Nanobody substitutions against an ABM domain-containing protein

The target is a bacterial ABM domain-containing protein: MIIVLATVESTTEDINNLHQAIVDMQTATIETEPGNISYTFTTEIANPSTMHIVEKWQSMDALKEHFTTPHMAAFQKAMAGYPPKSMDVKLYEVAQELPFPEM

The starting nanobody, numbered sequentially along its chain, is: QVQLVESGGGVVQTGDSLMLSCTVSGHTSDINVMGWFRQTPRKQREFVAAIEWKGGSTIYGNSVKGRFTVSRDNAKNMVYLRMNSLKPEDTAVYFCAVSNRLLWLGKLDFLYPYWGQGTQVTVSS

Folding the sequences together gives this model.
Amino acid sequence: MIIVLATVESTTEDINNLHQAIVDMQTATIETEPGNISYTFTTEIANPSTMHIVEKWQSMDALKEHFTTPHMAAFQKAMAGYPPKSMDVKLYEVAQELPFPEM
Amino acid sequence: QVQLVESGGGVVQTGDSLMLSCTVSGHTSDINVMGWFRQTPRKQREFVAAIEWKGGSTIYGNSVKGRFTVSRDNAKNMVYLRMNSLKPEDTAVYFCAVSNRLLWLGKLDFLYPYWGQGTQVTVSS
Repeated sequence: MIIVLATVESTTEDINNLHQAIVDMQTATIETEPGNISYTFTTEIANPSTMHIVEKWQSMDALKEHFTTPHMAAFQKAMAGYPPKSMDVKLYEVAQELPFPEM
Repeated sequence: QVQLVESGGGVVQTGDSLMLSCTVSGHTSDINVMGWFRQTPRKQREFVAAIEWKGGSTIYGNSVKGRFTVSRDNAKNMVYLRMNSLKPEDTAVYFCAVSNRLLWLGKLDFLYPYWGQGTQVTVSS
């Protein structure tokens, strides 16, 4: 299982202008990519110009296929009109899911 | 369909500066991002820097930020990496690569379909 954590610094105006493109990207990823486990765009409650994107994928191959999809191409085009101030993307391969500790 | 040739590598001393060049030829109309990566024998490939072809925006790897500068010349189809304050840990084979992706994906080496052959940089103590 692969986890992707992205932190995006933008503006509330640009996020608002990208709203439909974000919804379309999220919907298409979840509905059409069998290798996707979850795919979520969020904003920080205290700082709504900062987005956190949390993704879970069955494999690295599933993540690589994600970058070949028509909805990724459409999202990339929309993002070019409203570039973020910065973006950090980290990939993690999950060794195991730990049980919740007993108290 | 796209070909990349790096040049400007060599042997330098700690603290020296060096400029690498990458010439891009072939079908360049779809290029959005040009990136620099480096490889040592014992480590995985490391992201160095990337530049957006049209807008000129840049990103840097943490280990080189403040010391290295990426630039481009669209008229000559060239990208440059100016390396200042070189350290022995900067010793590596440096590769240029190009992608049709956005700059914020420029750190992800698997998204680059076209790579140069590499140029050796060696920094002596």

All structures and binding effects described here come from computation, not from measurement.

1. With the starting design as the baseline, what does R101H in the binder's CDR3 loop do? Result: Predicted binding is about the same, so the baseline stays. R101 packs against target F67 and hydrogen-bonds to its backbone. H101 gives up both contacts and instead hydrogen-bonds to target Q76, as does the backbone of binder L102. The gains and losses appear to cancel.

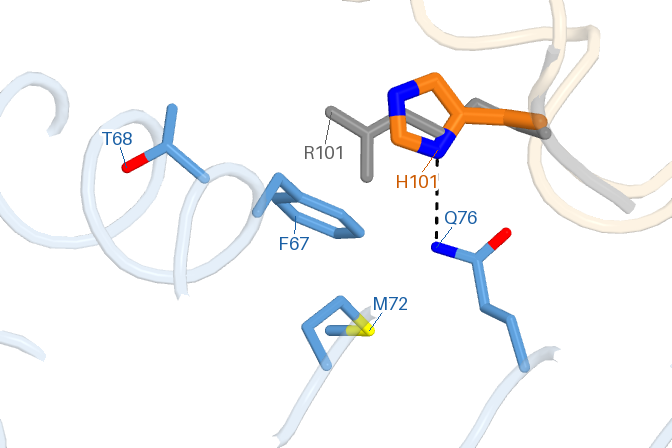
R101H is shown near target F67, T68, M72 and Q76, with the old side chain gray, the new one orange and target residues blue. In every panel, a dashed line is a polar contact in that particular model; the discussion ignores those that don't recur across predictions.

2. How does L111F, further along CDR3, compare with the baseline? Result: Predicted affinity falls, and L111 is retained. The leucine rests against F67 on a target helix, whereas the phenylalanine candidate cannot be placed on the target with confidence. A rigid ring may fit this spot poorly despite being hydrophobic.

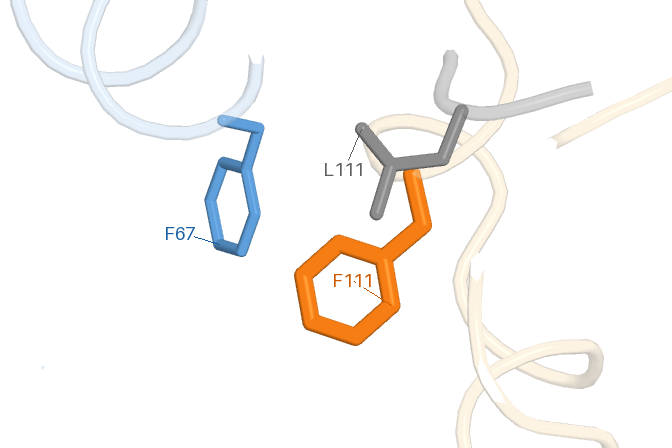
L111F is shown with target F67.

3. What happens with W104L, which replaces a large CDR3 ring with a smaller aliphatic side chain? Result: The substitution is expected to hurt and is dropped. W104 lies against two target methionines, M79 in a helix and M87 in a strand. With leucine the binding arrangement is uncertain, suggesting that hydrophobicity alone does not reproduce what tryptophan supplies.

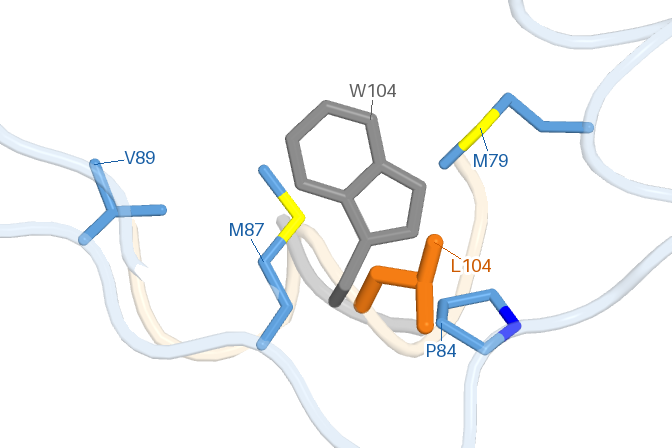
W104L appears beside target M79, P84, M87 and V89.

4. What is the effect of adding a hydroxyl to a CDR3 ring through F110Y? Result: Predicted binding is much weaker, so F110 stays. This phenylalanine packs against target K64, F67 and L91, touching both a helix and a strand. No reliable complex emerges with tyrosine. Its hydroxyl may be crowded, or buried without a hydrogen-bond partner.

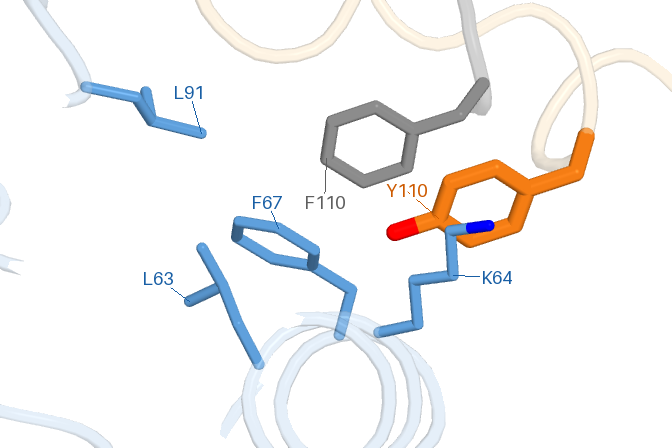
F110Y is drawn with target L63, K64, F67 and L91.

5. How does the candidate with a polar glutamine in CDR3, L102Q, fare? Result: The substitution is predicted to be harmless but offers no gain, and the baseline is unchanged. L102 touches target Q76, M79 and A80, while Q102 makes no consistent contact. The leucine's packing therefore seems to contribute little in this design.

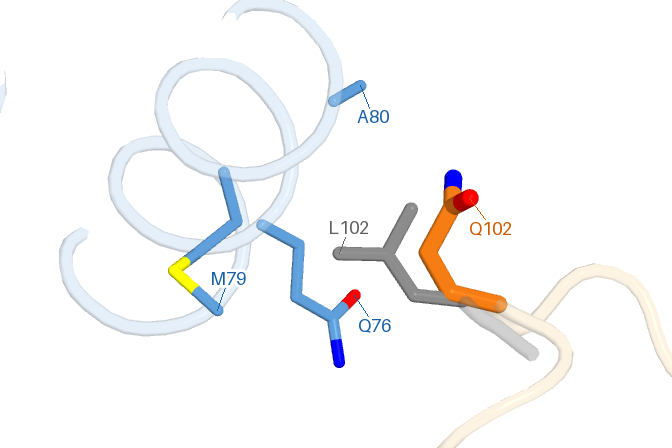
This close-up shows L102Q with target Q76, M79 and A80.

6. What follows from introducing a negative charge into CDR3 with W104D? Result: Predicted affinity drops, and the baseline keeps W104. The tryptophan covers target M79 and M87, but the aspartate candidate has no dependable placement. A short, charged side chain is plausibly a poor partner for methionines, which cannot repay the cost of stripping away its water.

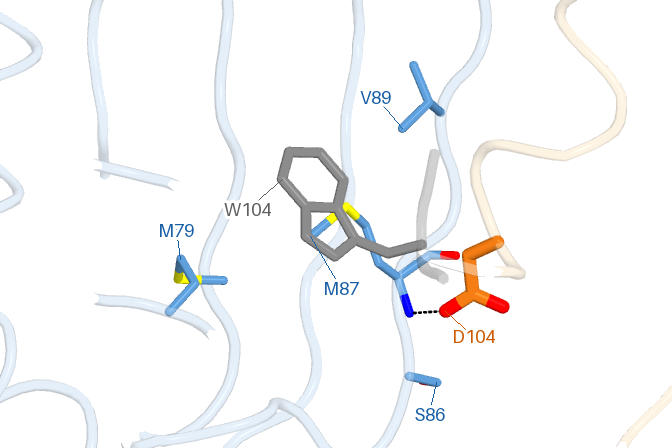
W104D is shown among target M79, S86, M87 and V89.

7. What about a neutral amide at the same position, W104Q? Result: Predicted binding is roughly unchanged, and the candidate is not adopted. Q104 still packs on target M87 but leaves M79, and binder L105 loses its contact with target F67. An aromatic ring is apparently not essential at 104, although the contacts do not explain why glutamine is tolerated better than leucine.

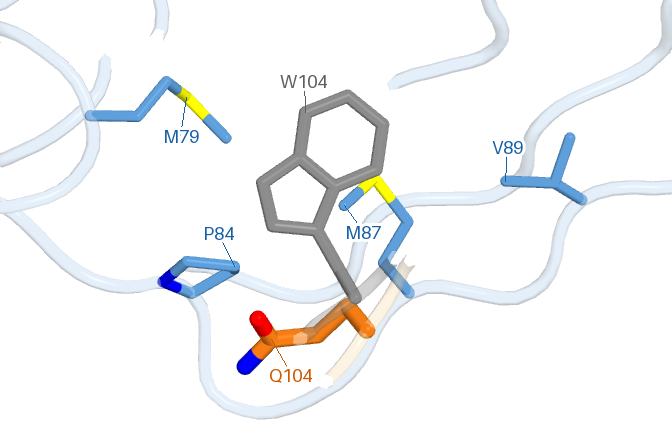
W104Q appears with target M79, P84, M87 and V89.

8. How does L108F, which enlarges a hydrophobic CDR3 side chain, affect the design? Result: Predicted affinity rises, and this candidate becomes the baseline. L108 only grazes target F67 and L91, whereas F108 packs against V89 and L91 on the target strand. Binder W104 also gains contact with target P84, and binder K107 hydrogen-bonds to the backbone of V89. The larger ring probably fills space that leucine leaves open, helping the loop settle along the strand.

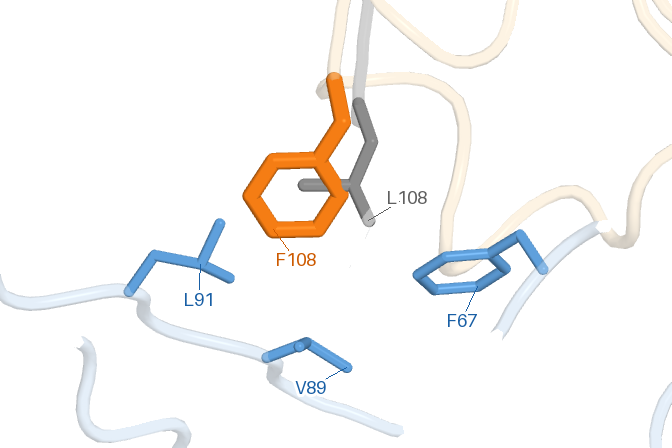
L108F is drawn beside target F67, V89 and L91.

9. What does R101H do on the baseline that now carries L108F? Result: It is predicted to be helpful, making R101H/L108F the baseline. Arginine's hydrogen bond to the backbone of target F67 again gives way to bonds with target Q76, from H101 and from the L102 backbone. This time, unlike in candidate 1, histidine also keeps the packing on F67. That may explain the difference, and it shows why a neutral substitution can be worth retesting after the loop changes elsewhere.

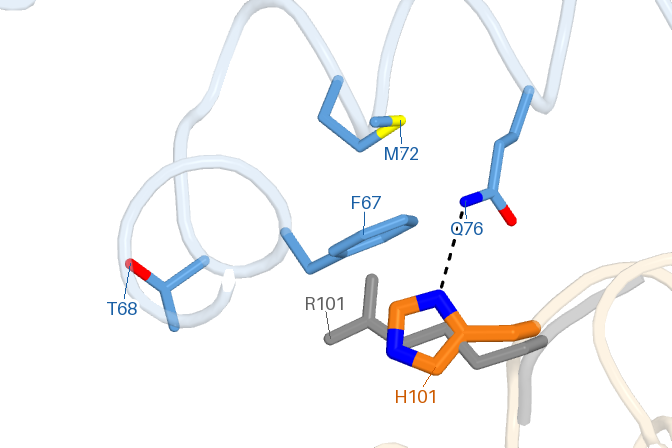
R101H is shown on the L108F background with target F67, T68, M72 and Q76.

10. What is the outcome of placing a small polar residue at 108 with F108N? Result: Predicted affinity falls sharply, so F108 remains. The ring packs on target V89 and L91, and with asparagine the complex can no longer be modelled reliably. Taken with candidate 8, this suggests that these two nonpolar strand residues favor a large hydrophobic partner.

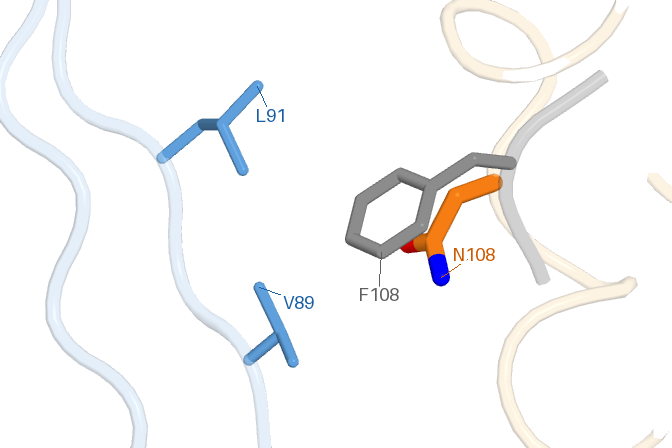
F108N appears next to target V89 and L91.

11. How does F110Y fare on the R101H/L108F baseline? Result: It is again predicted to be very harmful and is set aside. F110 sits against target K64, F67 and L91, while the tyrosine candidate once more lacks a trustworthy binding arrangement. The same outcome on two backgrounds points to a local intolerance of the hydroxyl.

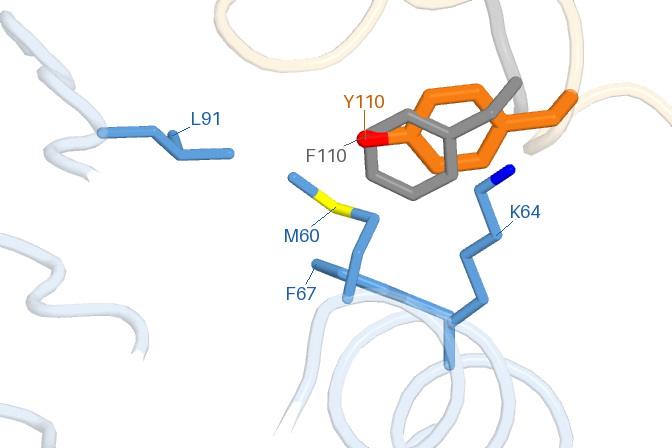
This view shows F110Y with target M60, K64, F67 and L91.

12. What happens when L105A trims a CDR3 side chain to a methyl group? Result: Predicted binding is far weaker, and the baseline keeps L105. The leucine spans target F67 and V89, but alanine holds no lasting contact. Binder W104 picks up both of those residues, and binder H101 loses its hydrogen bond to target Q76. The loop seems to rearrange around the vacancy without making up for it.

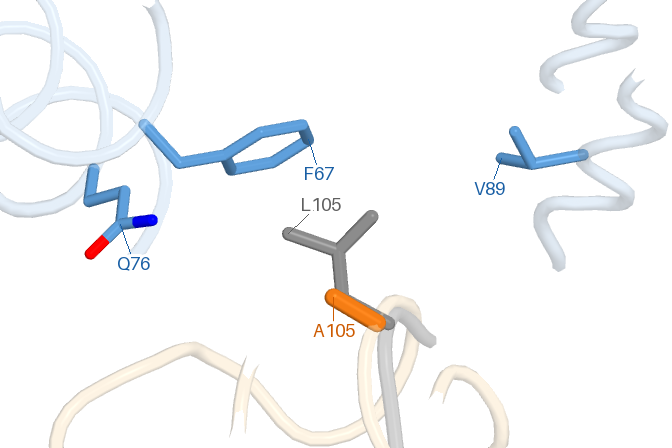
L105A is drawn with target F67, Q76 and V89.

13. What does the unbranched, flexible side chain of L102M do in CDR3? Result: The substitution is expected to help, and the baseline becomes R101H/L102M/L108F. In the preceding baseline, L102 packs only on target Q76 and bonds to it through its own backbone. M102 preserves both interactions and also reaches target M79 and M87. Length with nonpolar character probably suits this methionine patch, since glutamine brought no gain in the starting design.

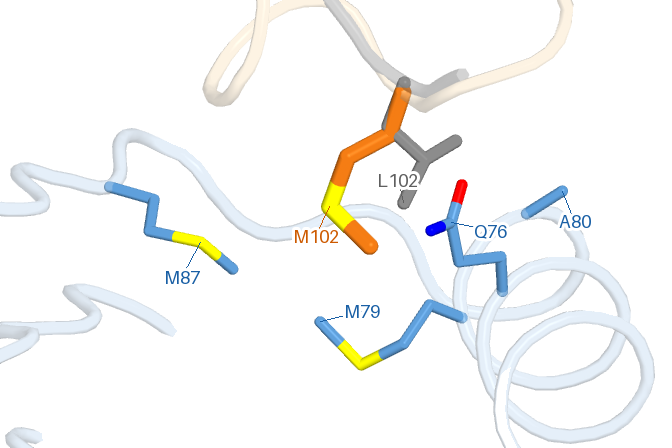
L102M is shown beside target Q76, M79, A80 and M87.

14. How does the shorter, branched side chain of L105V compare with this baseline? Result: Predicted affinity declines, so L105 is retained. Where leucine packs on target F67 and V89, valine merely brushes V89, and binder F110 also loses contact with F67. Together with the alanine candidate, this suggests that position 105 needs enough reach to bridge helix and strand.

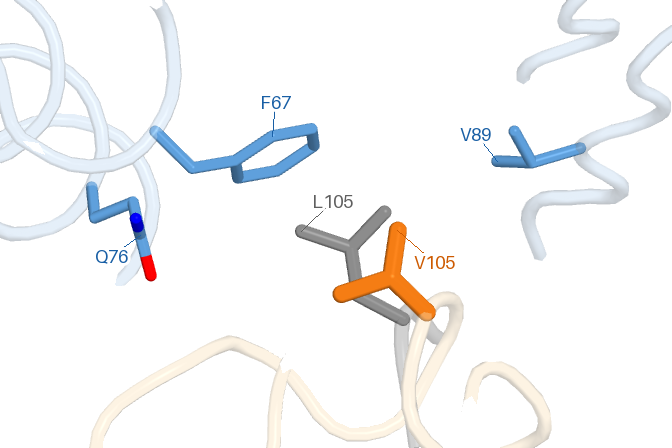
L105V appears with target F67, Q76 and V89.

15. What is the effect of exchanging one positive CDR3 residue for another with K107R? Result: Predicted binding is weaker, and K107 stays. The lysine forms a salt bridge with target D88 and a hydrogen bond to the backbone of V89. Arginine sustains neither. Charge alone is evidently insufficient, perhaps because the broader guanidinium group does not fit the same geometry at the strand.

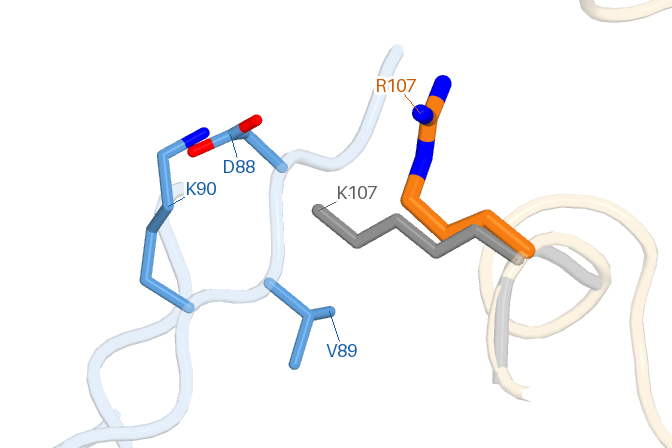
K107R is drawn near target D88, V89 and K90.

16. How does the design respond to L111Q, a polar replacement in CDR3? Result: The substitution is expected to hurt greatly and is not carried forward. Q111 packs on target F67 just as leucine does, but the backbone of binder M102 loses its hydrogen bond to target Q76. An amide may be a poorer partner for the ring, and the distant loss hints that residue 111 helps position the loop.

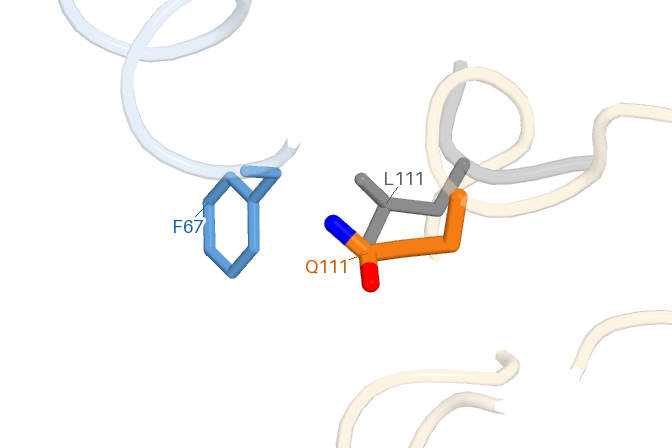
This close-up shows L111Q and target F67.

17. What does L111V, which shortens that side chain while leaving it nonpolar, do? Result: Predicted affinity falls steeply, and the baseline stands. V111 still touches target F67, but binder M102 no longer packs on target M87. That modest change does not fully explain so large a drop. With phenylalanine and glutamine also unfavorable, leucine's particular shape seems to matter.

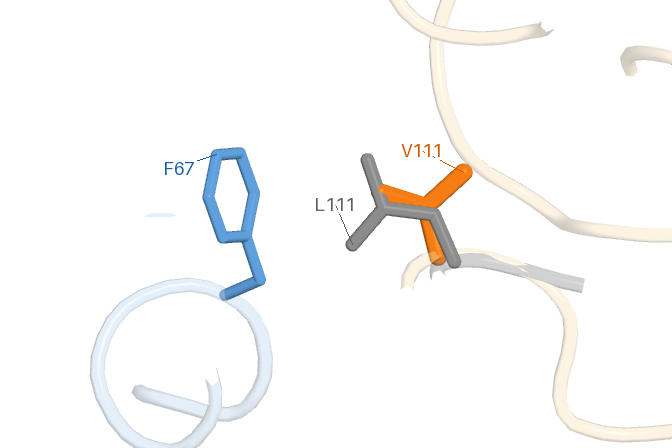
L111V is shown next to target F67.

The best design overall is R101H/L102M/L108F. Its predicted binding is much stronger than that of the starting design, although confidence in its modelled interface is only moderate. Its sequence is: QVQLVESGGGVVQTGDSLMLSCTVSGHTSDINVMGWFRQTPRKQREFVAAIEWKGGSTIYGNSVKGRFTVSRDNAKNMVYLRMNSLKPEDTAVYFCAVSNHMLWLGKFDFLYPYWGQGTQVTVSS

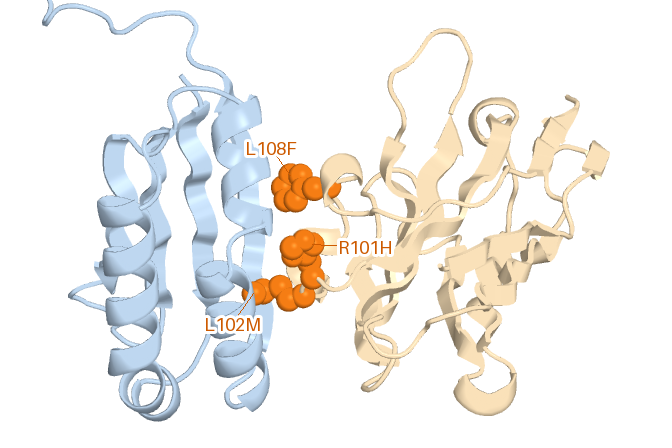
The whole final complex is shown with the target pale blue, the binder pale orange and the side chains that differ from the start as orange spheres.

The predictions favor a largely hydrophobic CDR3 that bridges the target's helical surface and adjacent strand. Target F67 is the hub, contacted by binder H101, L105, F110 and L111. Leucine is preferred among the residues tried at 105 and 111, and phenylalanine at 110, where it also meets target M60, K64 and L91. Along the strand, target V89 and L91 favor a large nonpolar ring at 108. A flexible methionine at 102 reaches target M79 and M87, while W104 lies on S86 and M87, at a position that tolerates glutamine in the starting design.

The favored polar contacts are specific: histidine at 101, alongside F108, and the backbone of 102 bond to target Q76, while lysine at 107 engages D88 and the V89 backbone. The predictions argue against leucine or aspartate at 104, shorter side chains at 105, arginine at 107, asparagine at 108, tyrosine at 110, and phenylalanine, glutamine or valine at 111. Even conservative substitutions can lower predicted affinity here, so shape deserves as much attention as chemical class.